User: Which surface of the target, a CARDB domain-containing protein from a Verrucomicrobiota bacterium, does this minibinder cover?

Target: MKTHKRSFIFAFALLCPLLAPAKTPKPLGPAPDLVIEKTTQTSSTFWVVKVKNAGNGDSAATTLKMVATPGGSYTCPVAAIKAGGTAEVPCRMPFKAREGMRCEFIVNPDKSITETSYANNRTVSSTNPKFN

Starting binder: DEQRPFRLEGLEDLERLLERGEVSESVVRQAFAQVMAPDFRSREEEAAFFRELESLSPEGLLAAIRRRRSQ

Predicted starting complex, target first:
Amino acid sequence: MKTHKRSFIFAFALLCPLLAPAKTPKPLGPAPDLVIEKTTQTSSTFWVVKVKNAGNGDSAATTLKMVATPGGSYTCPVAAIKAGGTAEVPCRMPFKAREGMRCEFIVNPDKSITETSYANNRTVSSTNPKFN
Amino acid sequence: DEQRPFRLEGLEDLERLLERGEVSESVVRQAFAQVMAPDFRSREEEAAFFRELESLSPEGLLAAIRRRRSQ
């Protein structure tokens, strides 16, 4: 009886199934695509966030979430934006900017508006030390 | 008490932004409502304030900011 046991190579043929790109579902027909184009700190407590609707459909009103680290989470209203339009959205922290603080901005954070893409809905900015 | 100093700072920021033209008047009107939001006792009071702001000239807007600073 001879049994050579050397070689259970479990070649985990690693499946690499096709590299499927991550896909966001696309809406049928015209839809908005809300994009954060710019964030500007305008004072120790205020930011202005430029939001563009890069889609081919109008956007209803939504919100902008600002997450300060340290600090917490706040929301600011965003008015309706026509297709191709922009809005400048002020958003105030309930405290003064401090050295080392970071602010994350997310437009349409609850996805109450269906968009063609959510890829550029978020950005992170550091506070400007000239306001400390 | 602590809300008053924070509100006053916000009003000072708005006055400076408007006087220097660093942001649009539309942005200043929106930001003014954000600064005053804790003072509203009802949605009707908030809506009336928004209608007032939308009807103001730039000079009227500046005067309204200054009036609230002095209260």
């Amino acid at each position: 009886m001879k049994t050579h046991k050397r070689s259970f190579i479990f070649a985990f043929a690693l499946l690499c199934p096709l590299l499927a790109p991550a896909k966001t579902p696309k809406p049928l027909g015209p839809a908005p695509d809300l994009v954060i184009e710019k964030t500007t700190q305008t004072s120790s407590t205020f930011w202005v966030v430029k939001v563009k609707n890069a889609g081919n459909g109008d956007s209803a009103a939504t919100t902008l979430k600002m997450v300060a680290t340290p600090g917490g989470s706040y929301t600011c209203p965003v008015a309706a934006i026509k297709a191709g339009g922009t809005a400048e959205v002020p958003c105030r922290m309930p405290f003064k900017a401090r050295e080392g603080m970071r602010c994350e901005f997310i437009v349409n954070p609850d996805k109450s508006i269906t968009e063609t893409s959510y890829a550029n809905n978020r950005t992170v900015s550091s506070t400007n030390p000239k306001f400390n | 008490d602590e809300q008053r100093p924070f509100r006053l700072e916000g009003l000072e920021d708005l006055e400076r932004l408007l006087e220097r033209g660093e942001v649009s008047e539309s942005v200043v009107r929106q930001a003014f409502a954000q600064v005053m939001a804790p003072d509203f006792r009802s949605r009707e009071e908030e809506a009336a304030f928004f209608r007032e702001l939308e009807s103001l000239s730039p000079e009227g807007l500046l005067a309204a900011i200054r009036r609230r600073r002095s209260q």

Expert: Its first two helices cover strands and loops around target F46 and P90, a nonpolar patch bordered by S43, T45, R92 and K96. All structures and binding outcomes here are predicted from models of the complex, not measured.

User: The first trial changes the binder's F to Y at position 6, E to L at 22 and S to N at 24. What happens?

Expert: F6 rests against target T45, R92, P94 and F95, while E22 and S24 only graze the target. A large loss is predicted, with no reliable docking. Tyrosine's hydroxyl may fit poorly, though the loop mutations could also matter.

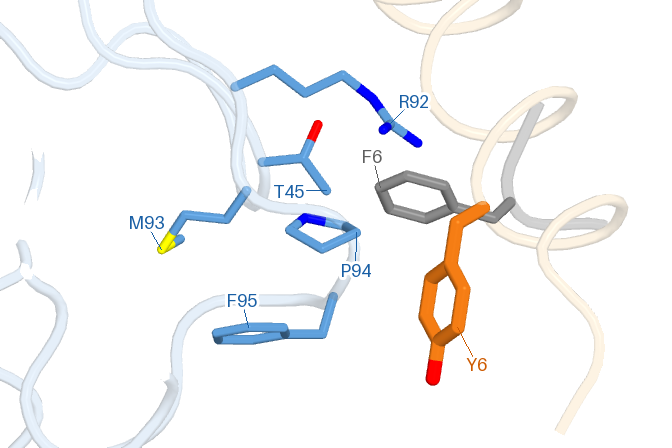
F to Y at position 6 (old side chain gray, new orange), beside target R92, P94 and F95 (blue). Dashes in these pictures mark polar contacts in a single prediction; the description keeps to bonds found in a majority of the models.

User: And F to R at position 6, D to S at 13 and E to I at 22?

Expert: Along with F6 and E22, this replaces D13, which hydrogen-bonds to target S43 and T45. The predicted loss is large, and placement is uncertain. Arginine may repel target R92, and serine may not reach D13's partners.

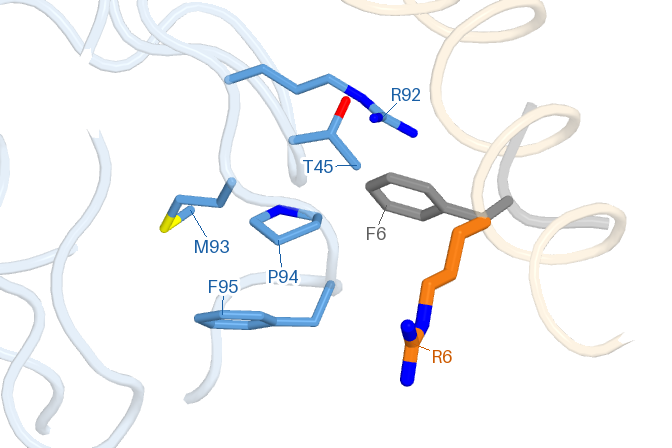
F to R at position 6, near target T45, R92 and P94.

User: What about D to Y at position 13 and L to F at 17?

Expert: D13 bonds to target S43 and T45, and L17 touches target T42. The pair brings a large predicted loss and no settled complex. Two aromatic rings may crowd this polar edge.

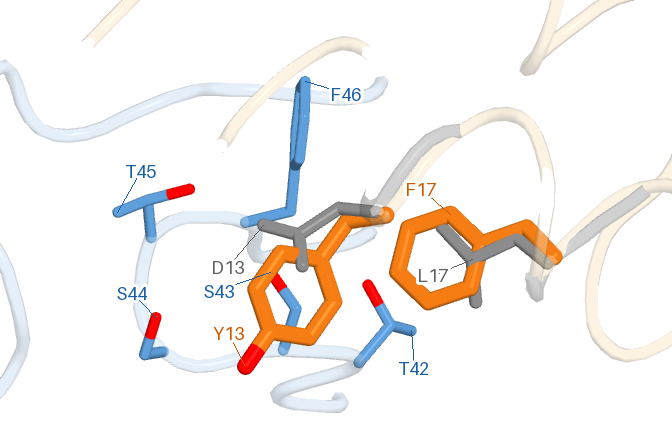
D to Y at position 13 and L to F at 17, overlaid on the earlier pose by target T42, S43 and T45.

User: E to P at position 9 and D to N at 13?

Expert: E9 forms a salt bridge with target K96, a helical turn from D13's hydrogen bonds. The models predict a large loss, without a dependable arrangement. Proline may distort the helix, and asparagine lacks aspartate's charge.

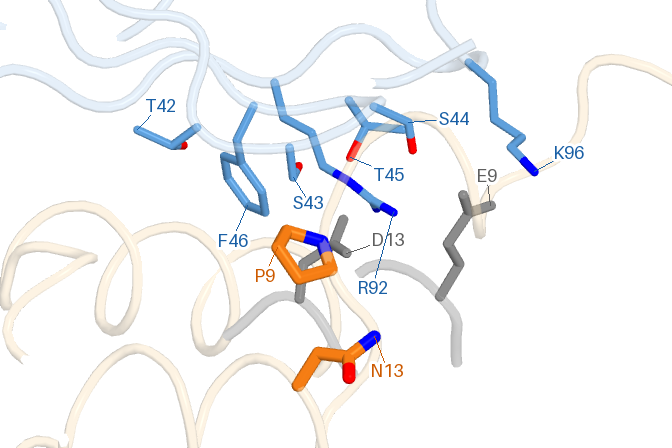
E to P at position 9 and D to N at 13, overlaid on the earlier pose near target S43, T45 and K96.

User: How do E to A at position 9 and A to V at 33 fare?

Expert: E9 pairs with target K96, and A33 has no lasting contact. Predicted binding is essentially unchanged, so the start remains the best design so far. A9 only brushes target R92, suggesting the salt bridge is dispensable.

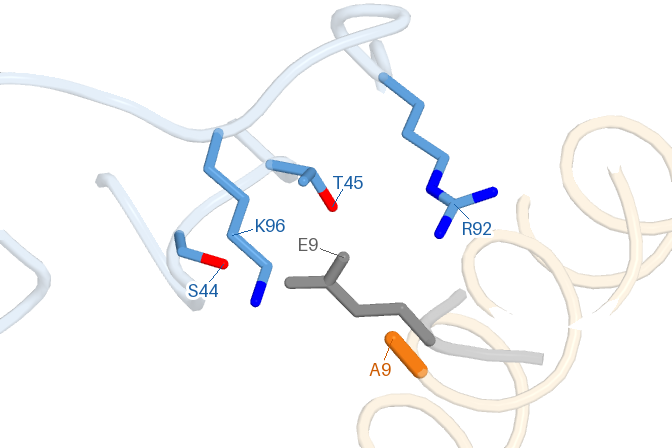
E to A at position 9, with target R92 and K96.

User: V to Q at position 23 and Q to D at 34?

Expert: V23 skims target T42 and V48, while Q34 hydrogen-bonds to the backbone of target P90 and R92. A large predicted loss follows, leaving the docking unresolved. Aspartate is shorter and cannot donate hydrogen bonds, which may break that link.

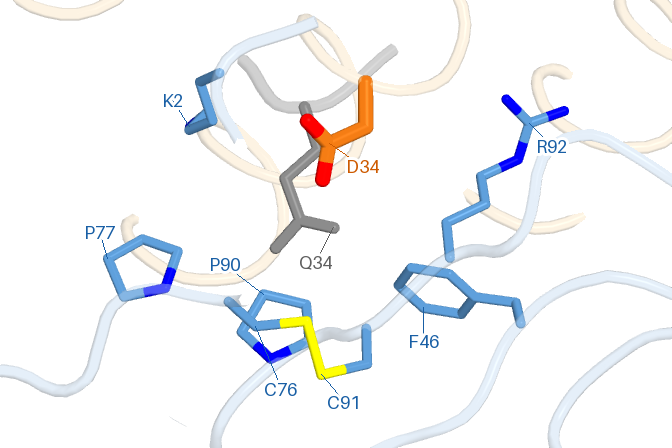
Q to D at position 34, beside target P90, C91 and R92.

User: What of F to N at position 6, A to G at 31 and R to A at 43?

Expert: F6 lies along target R92, P94 and F95, A31 meets target F46 and P90, and binder R43 has no steady partner. This is a predicted loss. N6 keeps only the backbone hydrogen bond to target R92, and G31 scarcely reaches the surface, so reduced packing is a plausible cause.

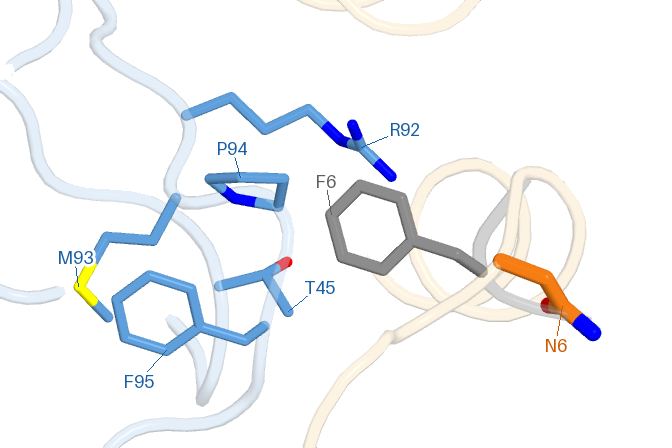
F to N at position 6, near target R92, P94 and F95.

User: L to P at position 14 and Q to Y at 34?

Expert: L14 leans on target F46, and Q34 holds the target backbone. The prediction is a large loss, with no convincing fit. Proline probably disrupts the first helix, and tyrosine may not reproduce glutamine's bonds.

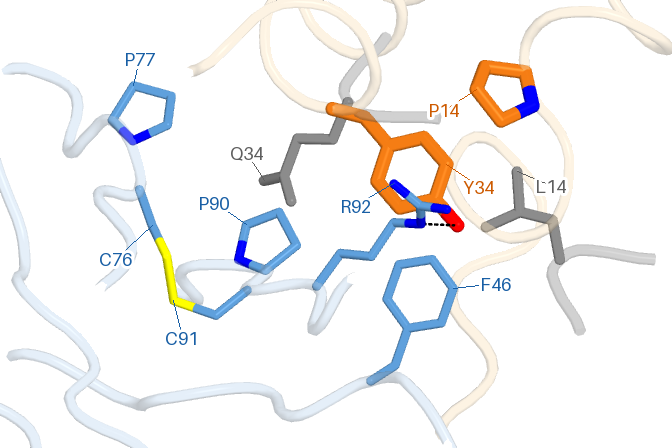
L to P at position 14 and Q to Y at 34, around target F46, P90 and R92.

User: And V to F at position 27 with Q to T at 34?

Expert: V27 sits against target V48, E88 and P90, near Q34's backbone bonds. Together they give a large predicted loss. F27 keeps the same partners, but T34 packs without those bonds. The binder shifts, moving F6 from target R92 and P94 to T42 and V48, perhaps because Q34 had fixed its alignment.

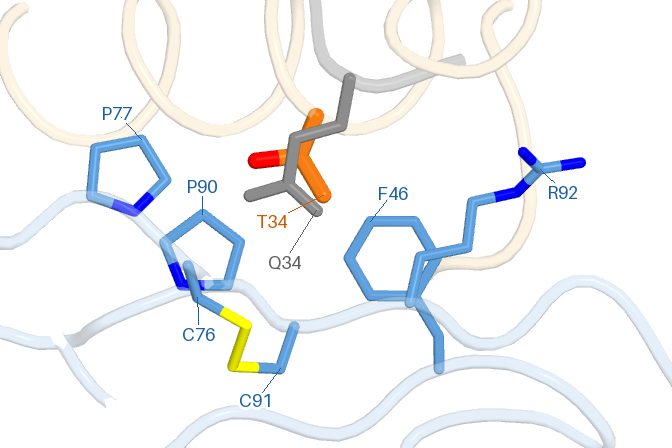
Q to T at position 34, with target F46, P90 and R92.

User: E to L at position 9 and V to E at 23?

Expert: E9 reaches target K96, and V23 lightly touches target T42 and V48. The predicted loss is large, and no clear pose emerges. Since position 9 tolerates alanine, the new charge at 23 is the likelier culprit.

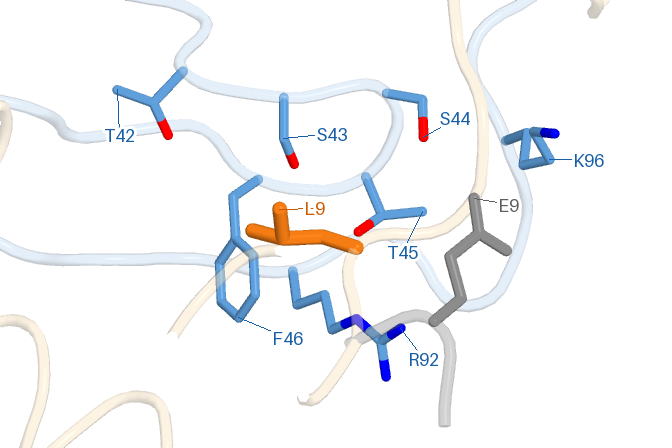
E to L at position 9, overlaid on the earlier pose beside target T45 and K96.

User: G to N at position 10 and Q to L at 34?

Expert: G10 just grazes target F46 and R92, while Q34 bonds to the target backbone. A large loss is predicted, with uncertain placement. Leucine's side chain cannot hydrogen-bond, and asparagine may be too big for position 10.

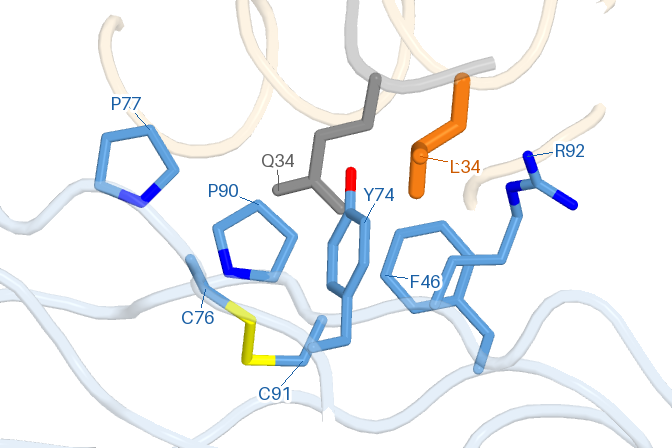
Q to L at position 34, near target P77, P90 and R92.

User: What about L to H at position 17, V to M at 23 and A to S at 31?

Expert: L17 and, faintly, V23 touch target T42, while A31 faces target F46 and P90. This trial yields a large predicted loss and no trustworthy complex. Added polarity may suit these packing positions poorly.

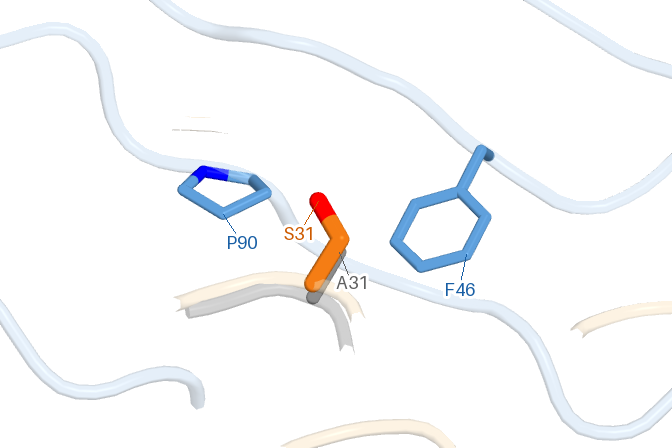
A to S at position 31, beside target F46 and P90.

User: F to D at position 6 and G to S at 10?

Expert: F6 covers target T45, R92, P94 and F95, whereas G10 hardly meets the target. The result is a predicted gain, making this the best design so far. D6 touches target P94 and F95 and hydrogen-bonds to the K96 backbone. S10 bonds to target T45 and R92 and contacts F46, while binder D13 adds bonds to target S44 and the T45 backbone. This richer polar network probably helps, though neither mutation is tested alone.

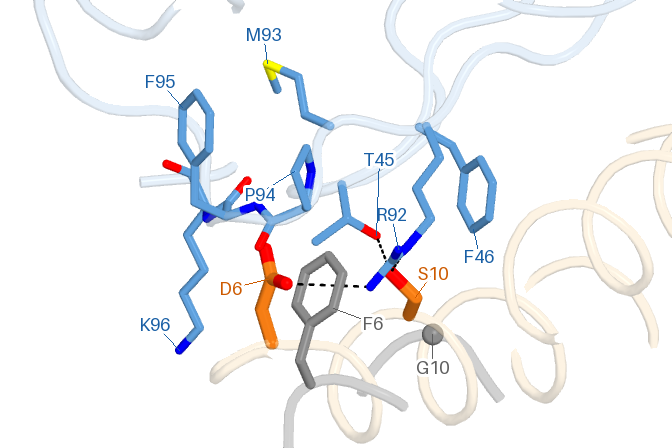
F to D at position 6 and G to S at 10, among target T45, F46, R92 and K96.

User: From that design, R to Q at position 4, R to Y at 7 and D to M at 13?

Expert: Both arginines make only glancing contact, while D13 bonds to target S43, S44 and T45. The outcome is a large predicted loss, without reliable docking. Methionine likely cannot satisfy those hydroxyls.

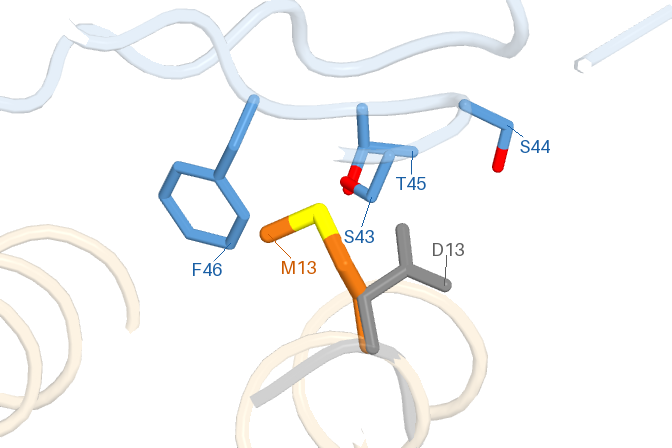
D to M at position 13, overlaid on the earlier pose by target S43, S44 and T45.

User: Q to N at position 30 and A to M at 31?

Expert: Both old residues touch target P90, and A31 also meets target F46. A loss is predicted. The replacements keep those partners, but binder E9 loses its salt bridge, S10 leaves target F46 and V27 leaves target E88. Methionine's bulk may wedge the surfaces apart.

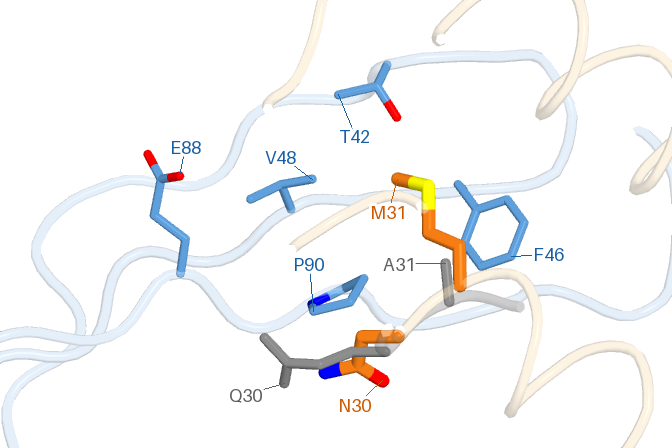
Q to N at position 30 and A to M at 31, near target F46, E88 and P90.

User: E to Q at position 9, R to Q at 16 and V to T at 35?

Expert: E9 pairs with target K96, R16 has no steady contact, and V35 touches target F46. This earns a predicted gain, and all three carry forward. Q9 lies against target T45 and K96, T35 meets target R92, and D13 regains target F46, although D6 loses target F95. Neutral polar side chains may suit this rim, but the contacts single out no cause.

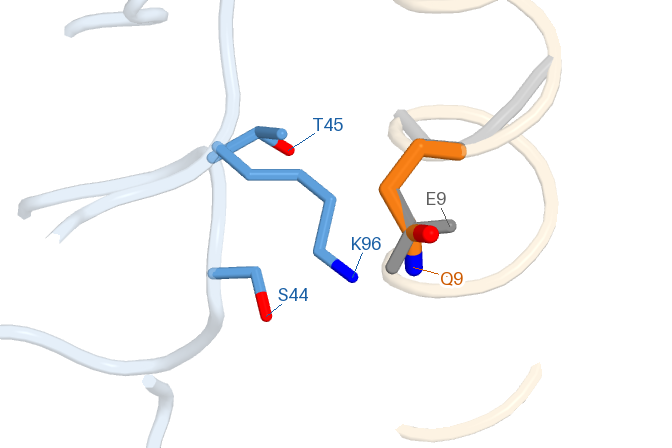
E to Q at position 9, beside target T45 and K96.

User: L to N at position 17, V to L at 23 and Q to R at 30?

Expert: L17 and V23 both rest on target T42, and Q30 on target P90. Against the best design so far, it is a predicted loss. R30 adds a hydrogen bond to the target E88 backbone and L23 keeps its contact, but N17 barely reaches the target. Binder D13 and V27 also lose some packing, which may outweigh the new bond.

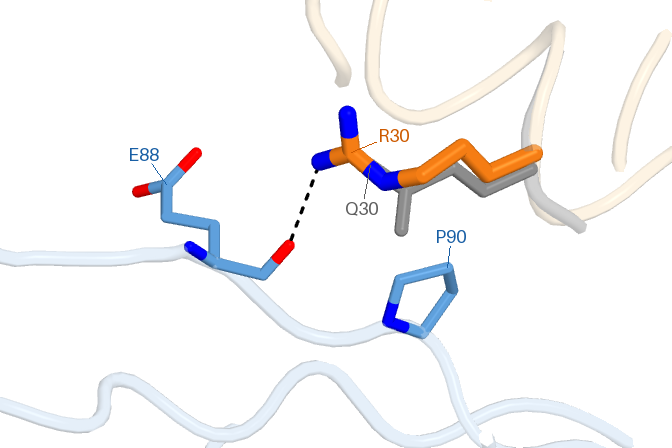
Q to R at position 30, with target E88 and P90.

User: Which design is best overall?

Expert: The one carrying D6, Q9, S10, Q16 and T35, a large predicted gain over the start: DEQRPDRLQSLEDLEQLLERGEVSESVVRQAFAQTMAPDFRSREEEAAFFRELESLSPEGLLAAIRRRRSQ

In its confidently modeled interface, D6 forms a salt bridge with target R92 and touches P94.

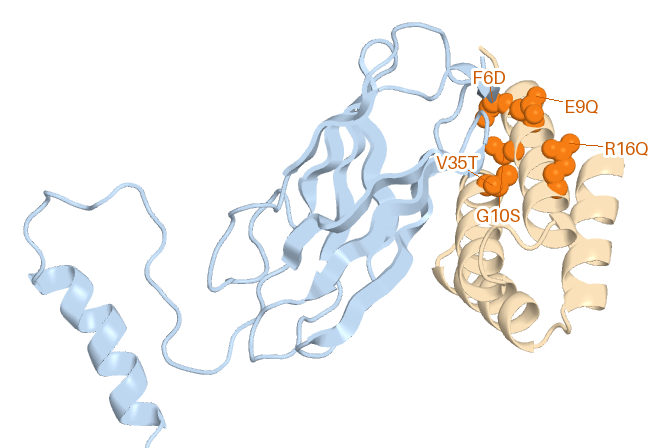
The final complex, with the target pale blue, the binder pale orange and side chains that differ from the start as orange spheres.

User: What does this target want from a binder?

Expert: The predictions favor compact nonpolar packing ringed by hydrogen bonds. Binder L14, V27 and a small A31 cover target F46 and P90, while L17 and V23 cover target T42. Binder D13 engages target S43 and T45, and Q34's long amide reaches the backbone of target P90 and R92. Every trial replacing D13 or Q34 gives a large predicted loss, though always alongside other mutations.

Near target T45, R92 and K96, the models favor aspartate at binder position 6 together with serine at 10, and accept neutral polar residues at 9 and 35. They suggest avoiding proline in the first helix, charge at 23, polar residues at 17, and either extra bulk or glycine at 31.